Changing an antibody against a bacterial ubiquitin Mut7-C domain-containing protein

The surface that concerns us lies on a bacterial ubiquitin Mut7-C domain-containing protein, where a short helix, stretches of strand and the neighbouring loops come together. It is mixed terrain, with acidic and basic side chains set among alanines and prolines.

Here is the target sequence: MRVQVRLHASLRKYLPPDALDDTVVVELKPGATVADAIAALRIPPNHAKIAVVDGKQSDLEAPLEEGQQLSLFPPLAGGC

The binder was an antibody Fv, which began as: VH: QVQLVQSGAEVKKPGASVKVSCKASGYTFTFFRINWVRQAPGQGLEWMGWIYPLSGKTNYAQKVQGRVTMTADTSTSTAYMDLRSLRSDDTAVYYCARQDVVVVYDNKDPDIVWGQGTTVTVSS VL: DIVMTQTPLSLSVTPGQPASISCKSSQSLVDSFGDTYLYWYLQKPGQPPQLLIYEGSNRASGVPDRFSGSGSGTDFTLKISRVEAEDVGIYYCMQDMQLLLTFGQGTKVEIK

Here is the predicted structure of the unmutated complex.
């Protein structure tokens, strides 16, 4: 399955050099999760804490589906 | 070099437990699932489940659900499979296998790496 | 669960002759983009499985061109154009859709 992953804020440093619009396509086996997409981009586990799939906030362990749009955000600045 | 090195052979009695280890090297341990697959003498390959070391999440095959615990120690890059209440039909070679969930367009070889196998014999 | 069925379960082949092994799945192993999640393995005695074919038809590195995979959907075939003595062992088809590994029963290939 193919998932479009948009990286926001500090996560953009993990984009490949040829990425357009801060977006990379990740091809994953069916059944792969948001956490699998994070790992596929070699993003450290603590750096991507907020996931939005097709405009709705998602669990990191939620399975992904073909053609979904995944946006990843770093953790919010320190727990105030 | 990606490598999975498993613990040595075990001989157990029915009702005992066995814990097989699988030490990973040559890659970032937390990024890949470790699967456990067993093969009874003269039989085919049977999937037992996987563990995702990043989260500790597991998925167990129905046949072993309730008797198996898979764990991972990220500080030593080692996965473990603990099978309890052993029966004679648990006699098998147990393999760990690293599974890559990424399909890369420019790479023709999917990256499943197998351990060497651990023989577990359950006999009275 | 996806059920994988191999035929035949045993095959005795004269050296230099062709061999063909069938694998049928209970569900399609091809996604909407045409990617195929079927693999062929050879297991030699006392060794872990060795990958021969990935994605239904692609030979893994170092696999001789006498091995070929074909098929689509639920029906897949491994062909060996000329069987050699080093090809003896048990052949498995495997699928990994939904990250669950399911194997066929195995086909034992022997030289007669």
């Amino acid at each position: 399955m193919r998932v479009q992953v948009r990286l926001h804020a500090s996560l953009r440093k993990y984009l490949p050099p040829d990425a357009l619009d801060d977006t990379v396509v990740v091809e994953l086996k069916p059944g792969a999760t948001v956490a699998d997409a994070i790992a596929a981009l070699r993003i450290p586990p603590n750096h991507a804490k907020i996931a939005v799939v097709d405009g709705k906030q998602s669990d990191l362990e939620a399975p992904l589906e073909e053609g979904q749009q995944l946006s990843l955000f770093p953790p919010l600045a320190g727990g105030c | 070099q990606v490598q999975l090195v498993q613990s040595g052979a075990e001989v157990k009695k029915p009702g005992a437990s066995v814990k097989v280890s699988c030490k990973a090297s040559g890659y970032t341990f937390t990024f890949f699932r470790i699967n456990w697959v067993r093969q009874a003498p003269g039989q085919g390959l049977e999937w037992m489940g996987w563990i995702y070391p990043l989260s500790g999440k597991t998925n167990y095959a129905q046949k072993v659900q309730g008797r198996v615990t898979m764990t991972a120690d990220t500080s030593t890059s080692t996965a473990y499979m603990d099978l309890r209440s052993l029966r004679s039909d648990d006699t098998a070679v147990y393999y760990c296998a690293r599974q890559d969930v990424v399909v890369v367009y420019d790479n023709k070889d999917p990256d499943i790496v197998w351990g060497q196998g651990t023989t577990v014999t359950v006999s009275s | 669960d996806i059920v994988m069925t191999q035929t035949p379960l045993s095959l005795s082949v004269t050296p230099g002759q062709p061999a063909s092994i069938s694998c049928k799945s209970s569900q399609s192993l091809v996604d909407s983009f045409g990617d195929t999640y079927l693999y062929w393995y050879l297991q030699k005695p006392g060794q872990p499985p060795q990958l021969l074919i990935y994605e239904g038809s692609n030979r893994a590195s170092g696999v001789p061109d006498r091995f070929s995979g074909s098929g689509s959907g639920t029906d897949f075939t491994l062909k060996i154009s000329r069987v050699e003595a080093e090809d003896v062992g048990i052949y498995y088809c495997m699928q990994d859709m939904q990250l669950l590994l399911t194997f066929g029963q195995g086909t034992k290939v022997e030289i007669k």

Residues are numbered sequentially along each chain, not by an antibody convention. Every structure and every shift in binding described here came from computation, and none was measured. Each candidate was built on the running best and compared with it. At first that was the starting antibody, which had no reliably predicted position on the target.

1. The first candidate carried heavy-chain V101Y, in CDR-H3, and it scored below the running best. A small branched side chain had given way to a large aromatic ring with a hydroxyl. Neither antibody could be placed with confidence, so no particular contact explained the loss, and valine stayed.

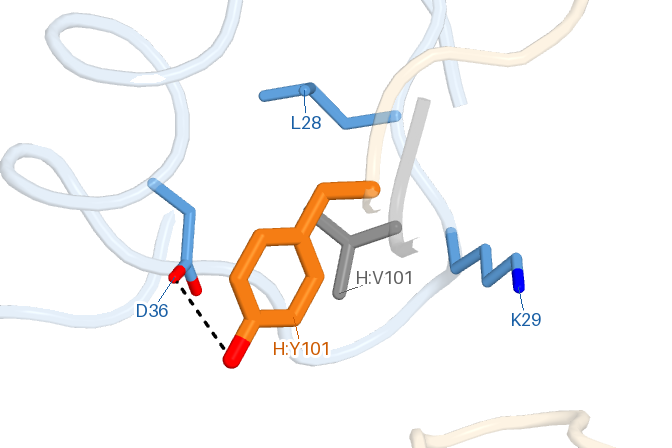
Heavy-chain V101Y is shown with target L28, K29 and D36, the old side chain in gray, the new one in orange and the target residues in blue. Dashes in these pictures mark polar contacts in a single prediction; some don't hold up in repeat predictions, and the text doesn't count them.

2. Light-chain F33Y, in CDR-L1, was predicted to be harmless, scoring about level with the running best. This change kept the aromatic ring and added only a hydroxyl at its tip. The antibody's placement remained uncertain, and the change was not carried forward.

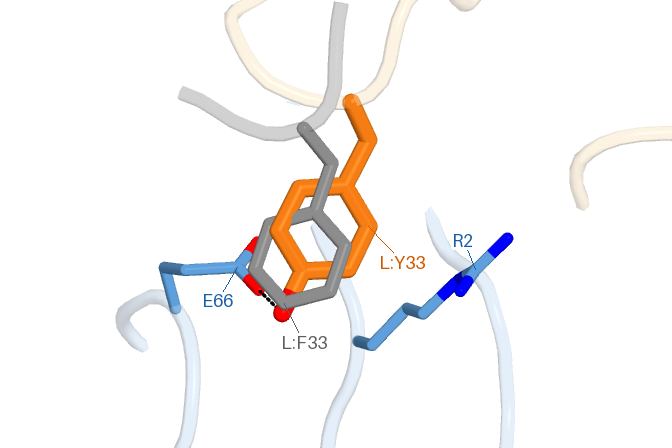
Light-chain F33Y appears with target R2 and E66.

3. With light-chain Y37D, also in CDR-L1, the antibody was predicted to bind more weakly. Aspartate removed a broad ring and introduced a negative charge. Either might have mattered, but without a dependable complex the two could not be told apart. Tyrosine was retained.

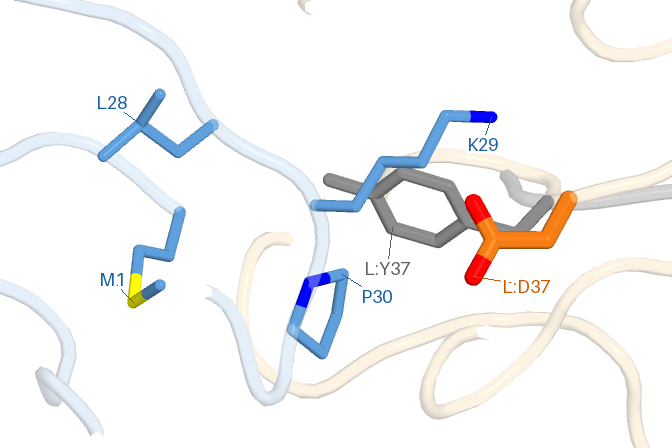
Light-chain Y37D is drawn with target M1, L28, K29 and P30.

4. Next came heavy-chain K57Y, in CDR-H2, which was predicted to be harmful. It exchanged a flexible, positively charged side chain for a stiffer, neutral one. There was still no trustworthy interface to inspect, and the running best stood.

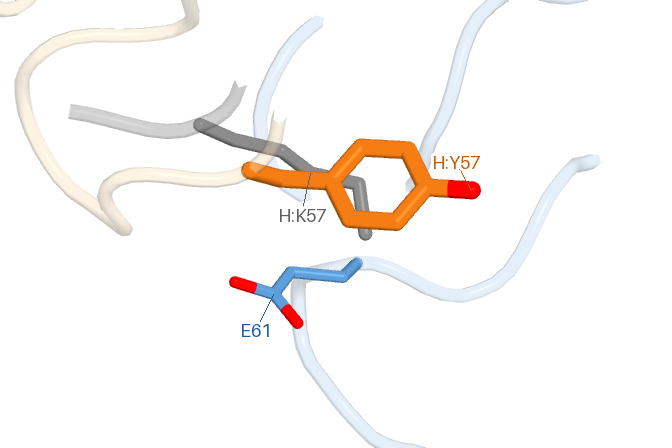
Heavy-chain K57Y is shown with target E61.

5. Light-chain Y37T scored below the running best. Threonine, unlike the aspartate tried here earlier, is neutral, so added charge could not account for both losses. Both changes removed the ring, which suggested that the ring was useful, although neither candidate was placed well enough to show why.

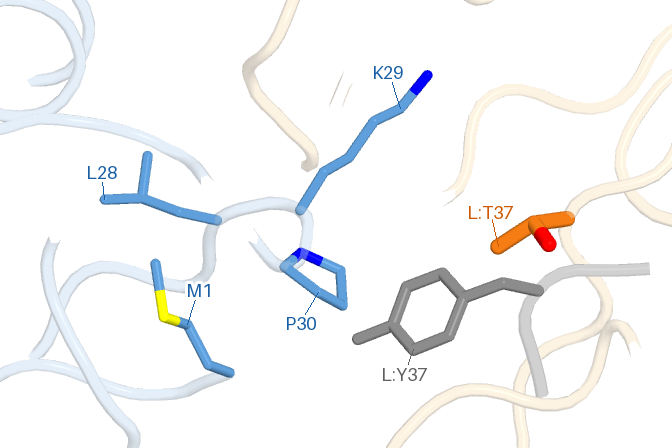
Light-chain Y37T appears with target M1, L28, K29 and P30.

6. This candidate combined heavy-chain K57N with heavy-chain V101L and was predicted to bind more weakly. CDR-H2 lost a positive charge, while CDR-H3 received a longer hydrophobic side chain. The binding geometry stayed unresolved, and neither change could be blamed alone. Both were dropped.

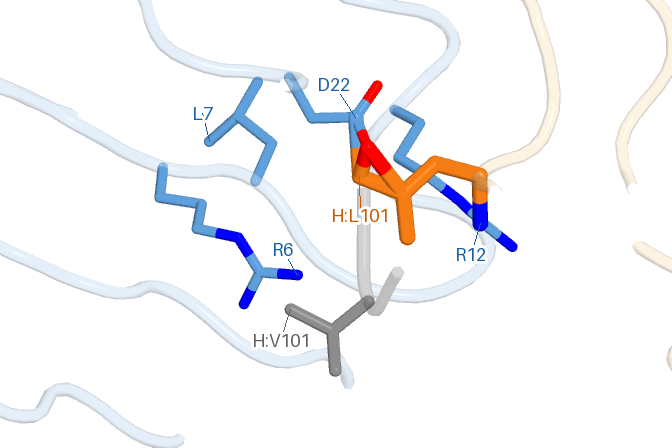
Heavy-chain V101L is shown with target R6, L7, R12 and D22, with the old binder laid onto the new pose.

7. Heavy-chain Q99D and light-chain S32N, made together, were predicted to be harmful. The first put a shorter, acidic side chain into CDR-H3, and the second replaced a hydroxyl with an amide in CDR-L1. No credible contacts were available to explain the result, and the pair was set aside.

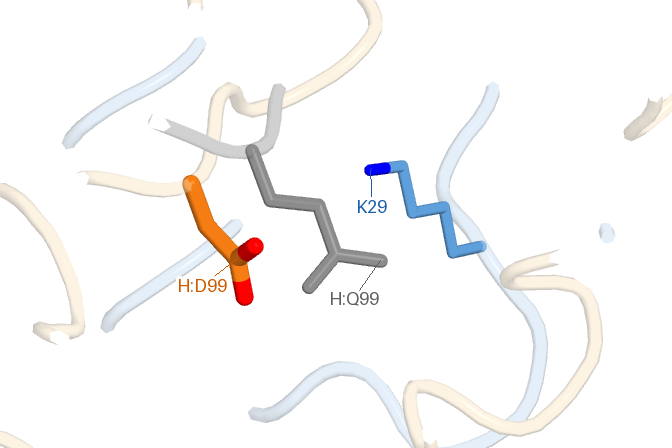
Heavy-chain Q99D is drawn with target K29.

8. The candidate with heavy-chain V101I scored below the running best. Isoleucine keeps valine's branching and hydrophobic character and adds just one carbon. That hinted at little tolerance for extra bulk here, though the complex was too uncertain to demonstrate crowding.

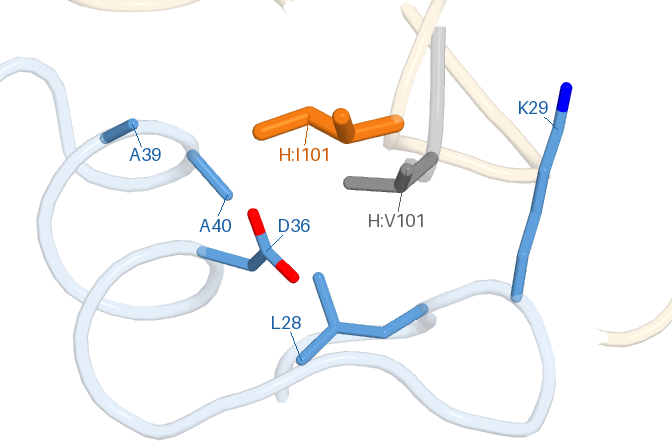
Heavy-chain V101I appears with target L28, K29, D36, A39 and A40.

9. Pairing heavy-chain F32D with light-chain F33D gave an antibody predicted to bind more weakly. CDR-H1 and CDR-L1 each traded a hydrophobic ring for a carboxylate, a group that is costly to bury without a partner. With no settled orientation and both changes made at once, the cause remained open. Neither was kept.

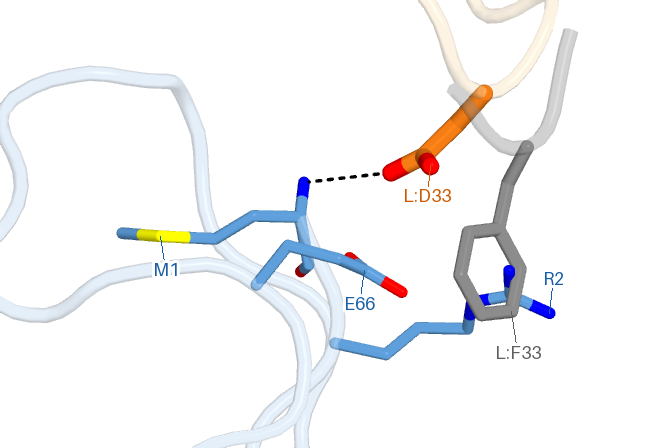
Light-chain F33D is shown with target M1, R2 and E66.

10. Heavy-chain V101Q was predicted to be harmful. Glutamine is longer and more polar than valine, and again no reliable complex emerged. Aromatic, aliphatic and polar replacements had now all scored below valine. All were larger, so size was a plausible common cause. The starting antibody remained the running best.

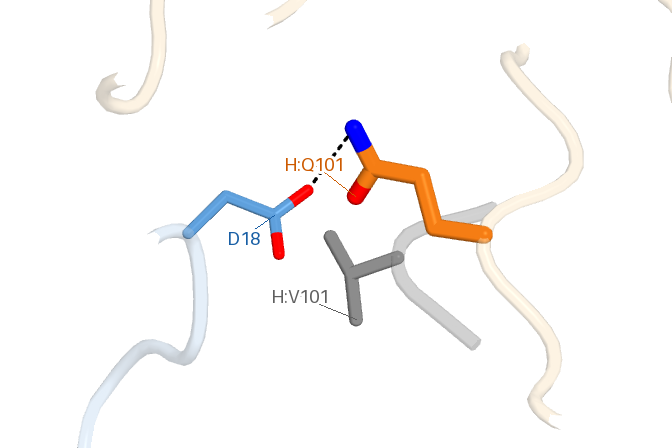
Heavy-chain V101Q is drawn with target D18, with the old binder superimposed on the new pose.

11. Light-chain F33N together with light-chain Q98Y scored far above the running best. Where there had been no dependable placement, there was now a defined interface. In CDR-L1, light-chain N33 rested against target R2 and formed a hydrogen bond to target E66. In CDR-L3, light-chain Y98 lay against target P30. Both pairings made chemical sense, since an amide can donate a hydrogen bond to a carboxylate and aromatic rings sit well on proline. This candidate alone could not divide the credit, and both changes entered the new running best.

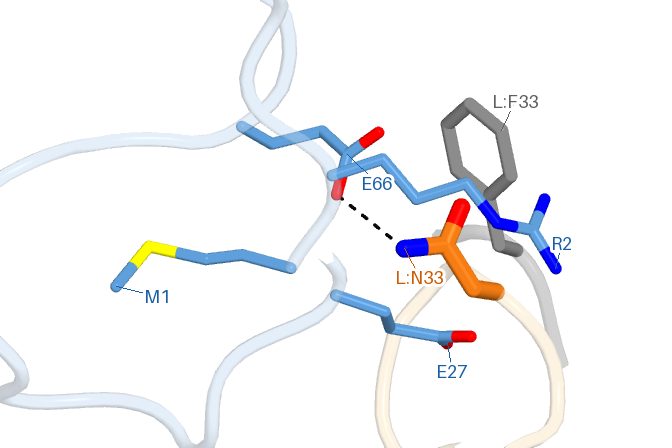
Light-chain F33N appears with target M1, R2, E27 and E66.

12. With light-chain D35N, in CDR-L1, the antibody was predicted to bind more tightly. The aspartate had sat close to target E27, negative charge against negative charge. Asparagine, nearly the same shape but neutral, made a hydrogen bond to that glutamate instead. Turning a repulsion into an attraction was the likely source of the gain, even though light-chain D31 now brought its own negative charge near target E27. The change was carried forward.

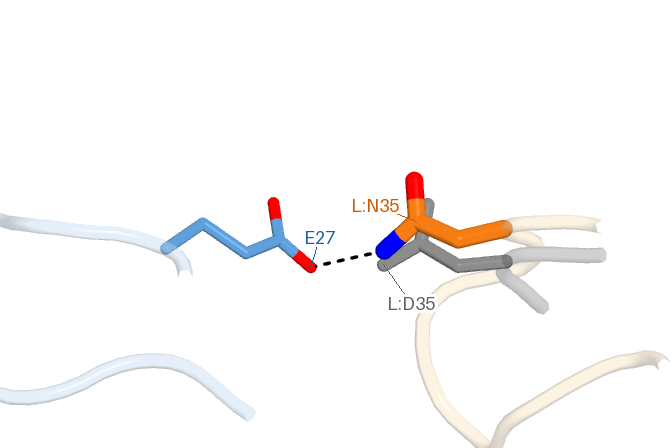
Light-chain D35N is shown with target E27.

13. Heavy-chain R33K, in CDR-H1, and heavy-chain S55Q, in CDR-H2, together scored below the running best. Lysine preserved the salt bridge that arginine had made with target D36. Serine's hydrogen bond to target E61 disappeared, however, and the longer glutamine only grazed target A35, L60 and E61. Light-chain Y39 also lost its hydrogen bond to target K29. There were gains elsewhere: heavy-chain F32 met target R42, heavy-chain D100 formed a salt bridge with that same arginine, and light-chain L99 touched target A32. The lost hydrogen bonds may have outweighed these, but neither change was tested separately. Both were discarded.

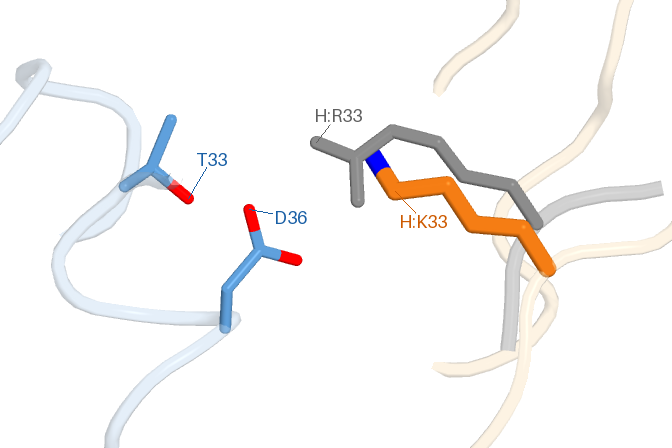
Heavy-chain R33K is drawn with target T33 and D36.

14. Light-chain N33F, which restored the original residue, was predicted to bind far more weakly than the running best. Phenylalanine still lay against target R2 and also touched target E66, but it could not supply the hydrogen bond. Across the interface, heavy-chain F31 lost contact with target I43. Because light-chain Y98 stayed in place, this candidate isolated the value of the asparagine. A compact, neutral hydrogen-bond donor seemed to suit the site, which also fitted the earlier lack of benefit from bulky tyrosine or, in a paired change, acidic aspartate. Asparagine stayed.

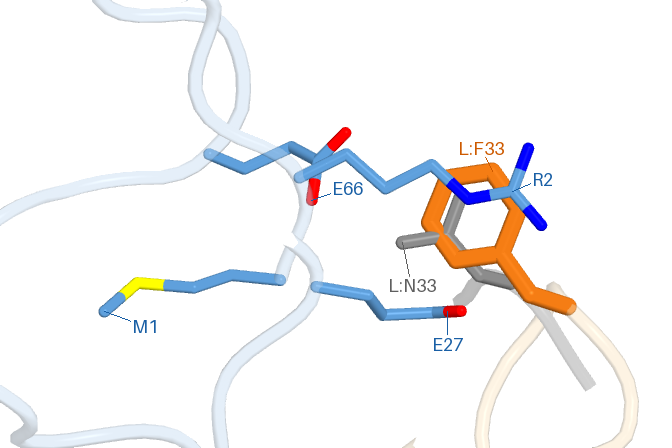
Light-chain N33F appears with target M1, R2, E27 and E66.

15. Heavy-chain L54F, in CDR-H2, was predicted to be helpful. Leucine had touched target A35 and P45. Phenylalanine kept those contacts and also reached target I38, A39 and P44, spanning the helix and the loop after it. These residues form a nonpolar patch, and the broader ring probably covered it more completely. This candidate became the running best.

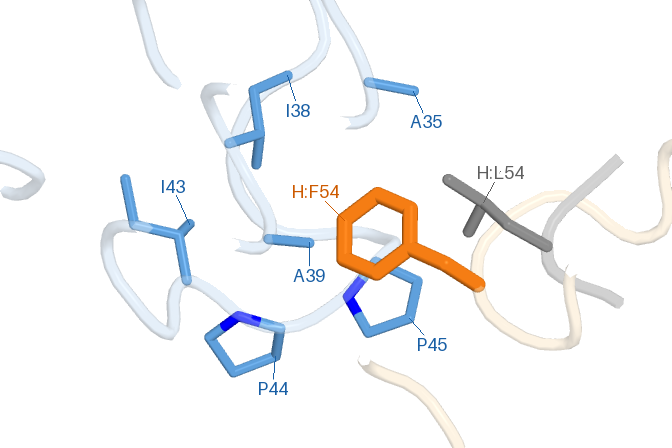
Heavy-chain L54F is shown with target A35, I38, A39, I43, P44 and P45.

The best design overall carried heavy-chain L54F and light-chain F33N, D35N and Q98Y. It scored far above the starting antibody, and its interface was predicted with confidence.

Its sequence was: VH: QVQLVQSGAEVKKPGASVKVSCKASGYTFTFFRINWVRQAPGQGLEWMGWIYPFSGKTNYAQKVQGRVTMTADTSTSTAYMDLRSLRSDDTAVYYCARQDVVVVYDNKDPDIVWGQGTTVTVSS VL: DIVMTQTPLSLSVTPGQPASISCKSSQSLVDSNGNTYLYWYLQKPGQPPQLLIYEGSNRASGVPDRFSGSGSGTDFTLKISRVEAEDVGIYYCMQDMYLLLTFGQGTKVEIK

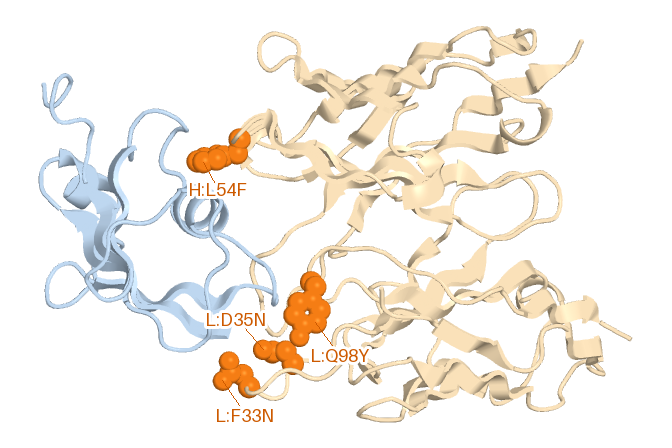
The whole final complex shows the target in pale blue and the binder in pale orange, with orange spheres for side chains that differ from the start.

So what did this target want from a binder? At target E27 and E66, the predictions favored small, neutral hydrogen-bond donors, supplied by light-chain N35 and N33 respectively. On the nonpolar patch from target A35 to P45, they favored a broad aromatic ring at heavy-chain position 54, with heavy-chain F31 covering target A39, R42 and I43 nearby. Light-chain Y37 and Y98 lay against target P30, although the contribution of Y98 was never isolated.

Charged partners anchored the rest of the modelled interface. Target K29 formed salt bridges with heavy-chain D111 and light-chain D96 and a hydrogen bond with light-chain Y39, while target D36 paired with heavy-chain R33 and Y52. Heavy-chain V101 and V103 made backbone hydrogen bonds to target K29 and E27 respectively.

The predictions argued against an acid at light-chain position 35, phenylalanine at light-chain position 33, and the combination of heavy-chain R33K and S55Q. More tentatively, since those candidates lacked a reliable placement, they favored keeping the small valine at heavy-chain position 101, the lysine at heavy-chain position 57 and the aromatic ring at light-chain position 37.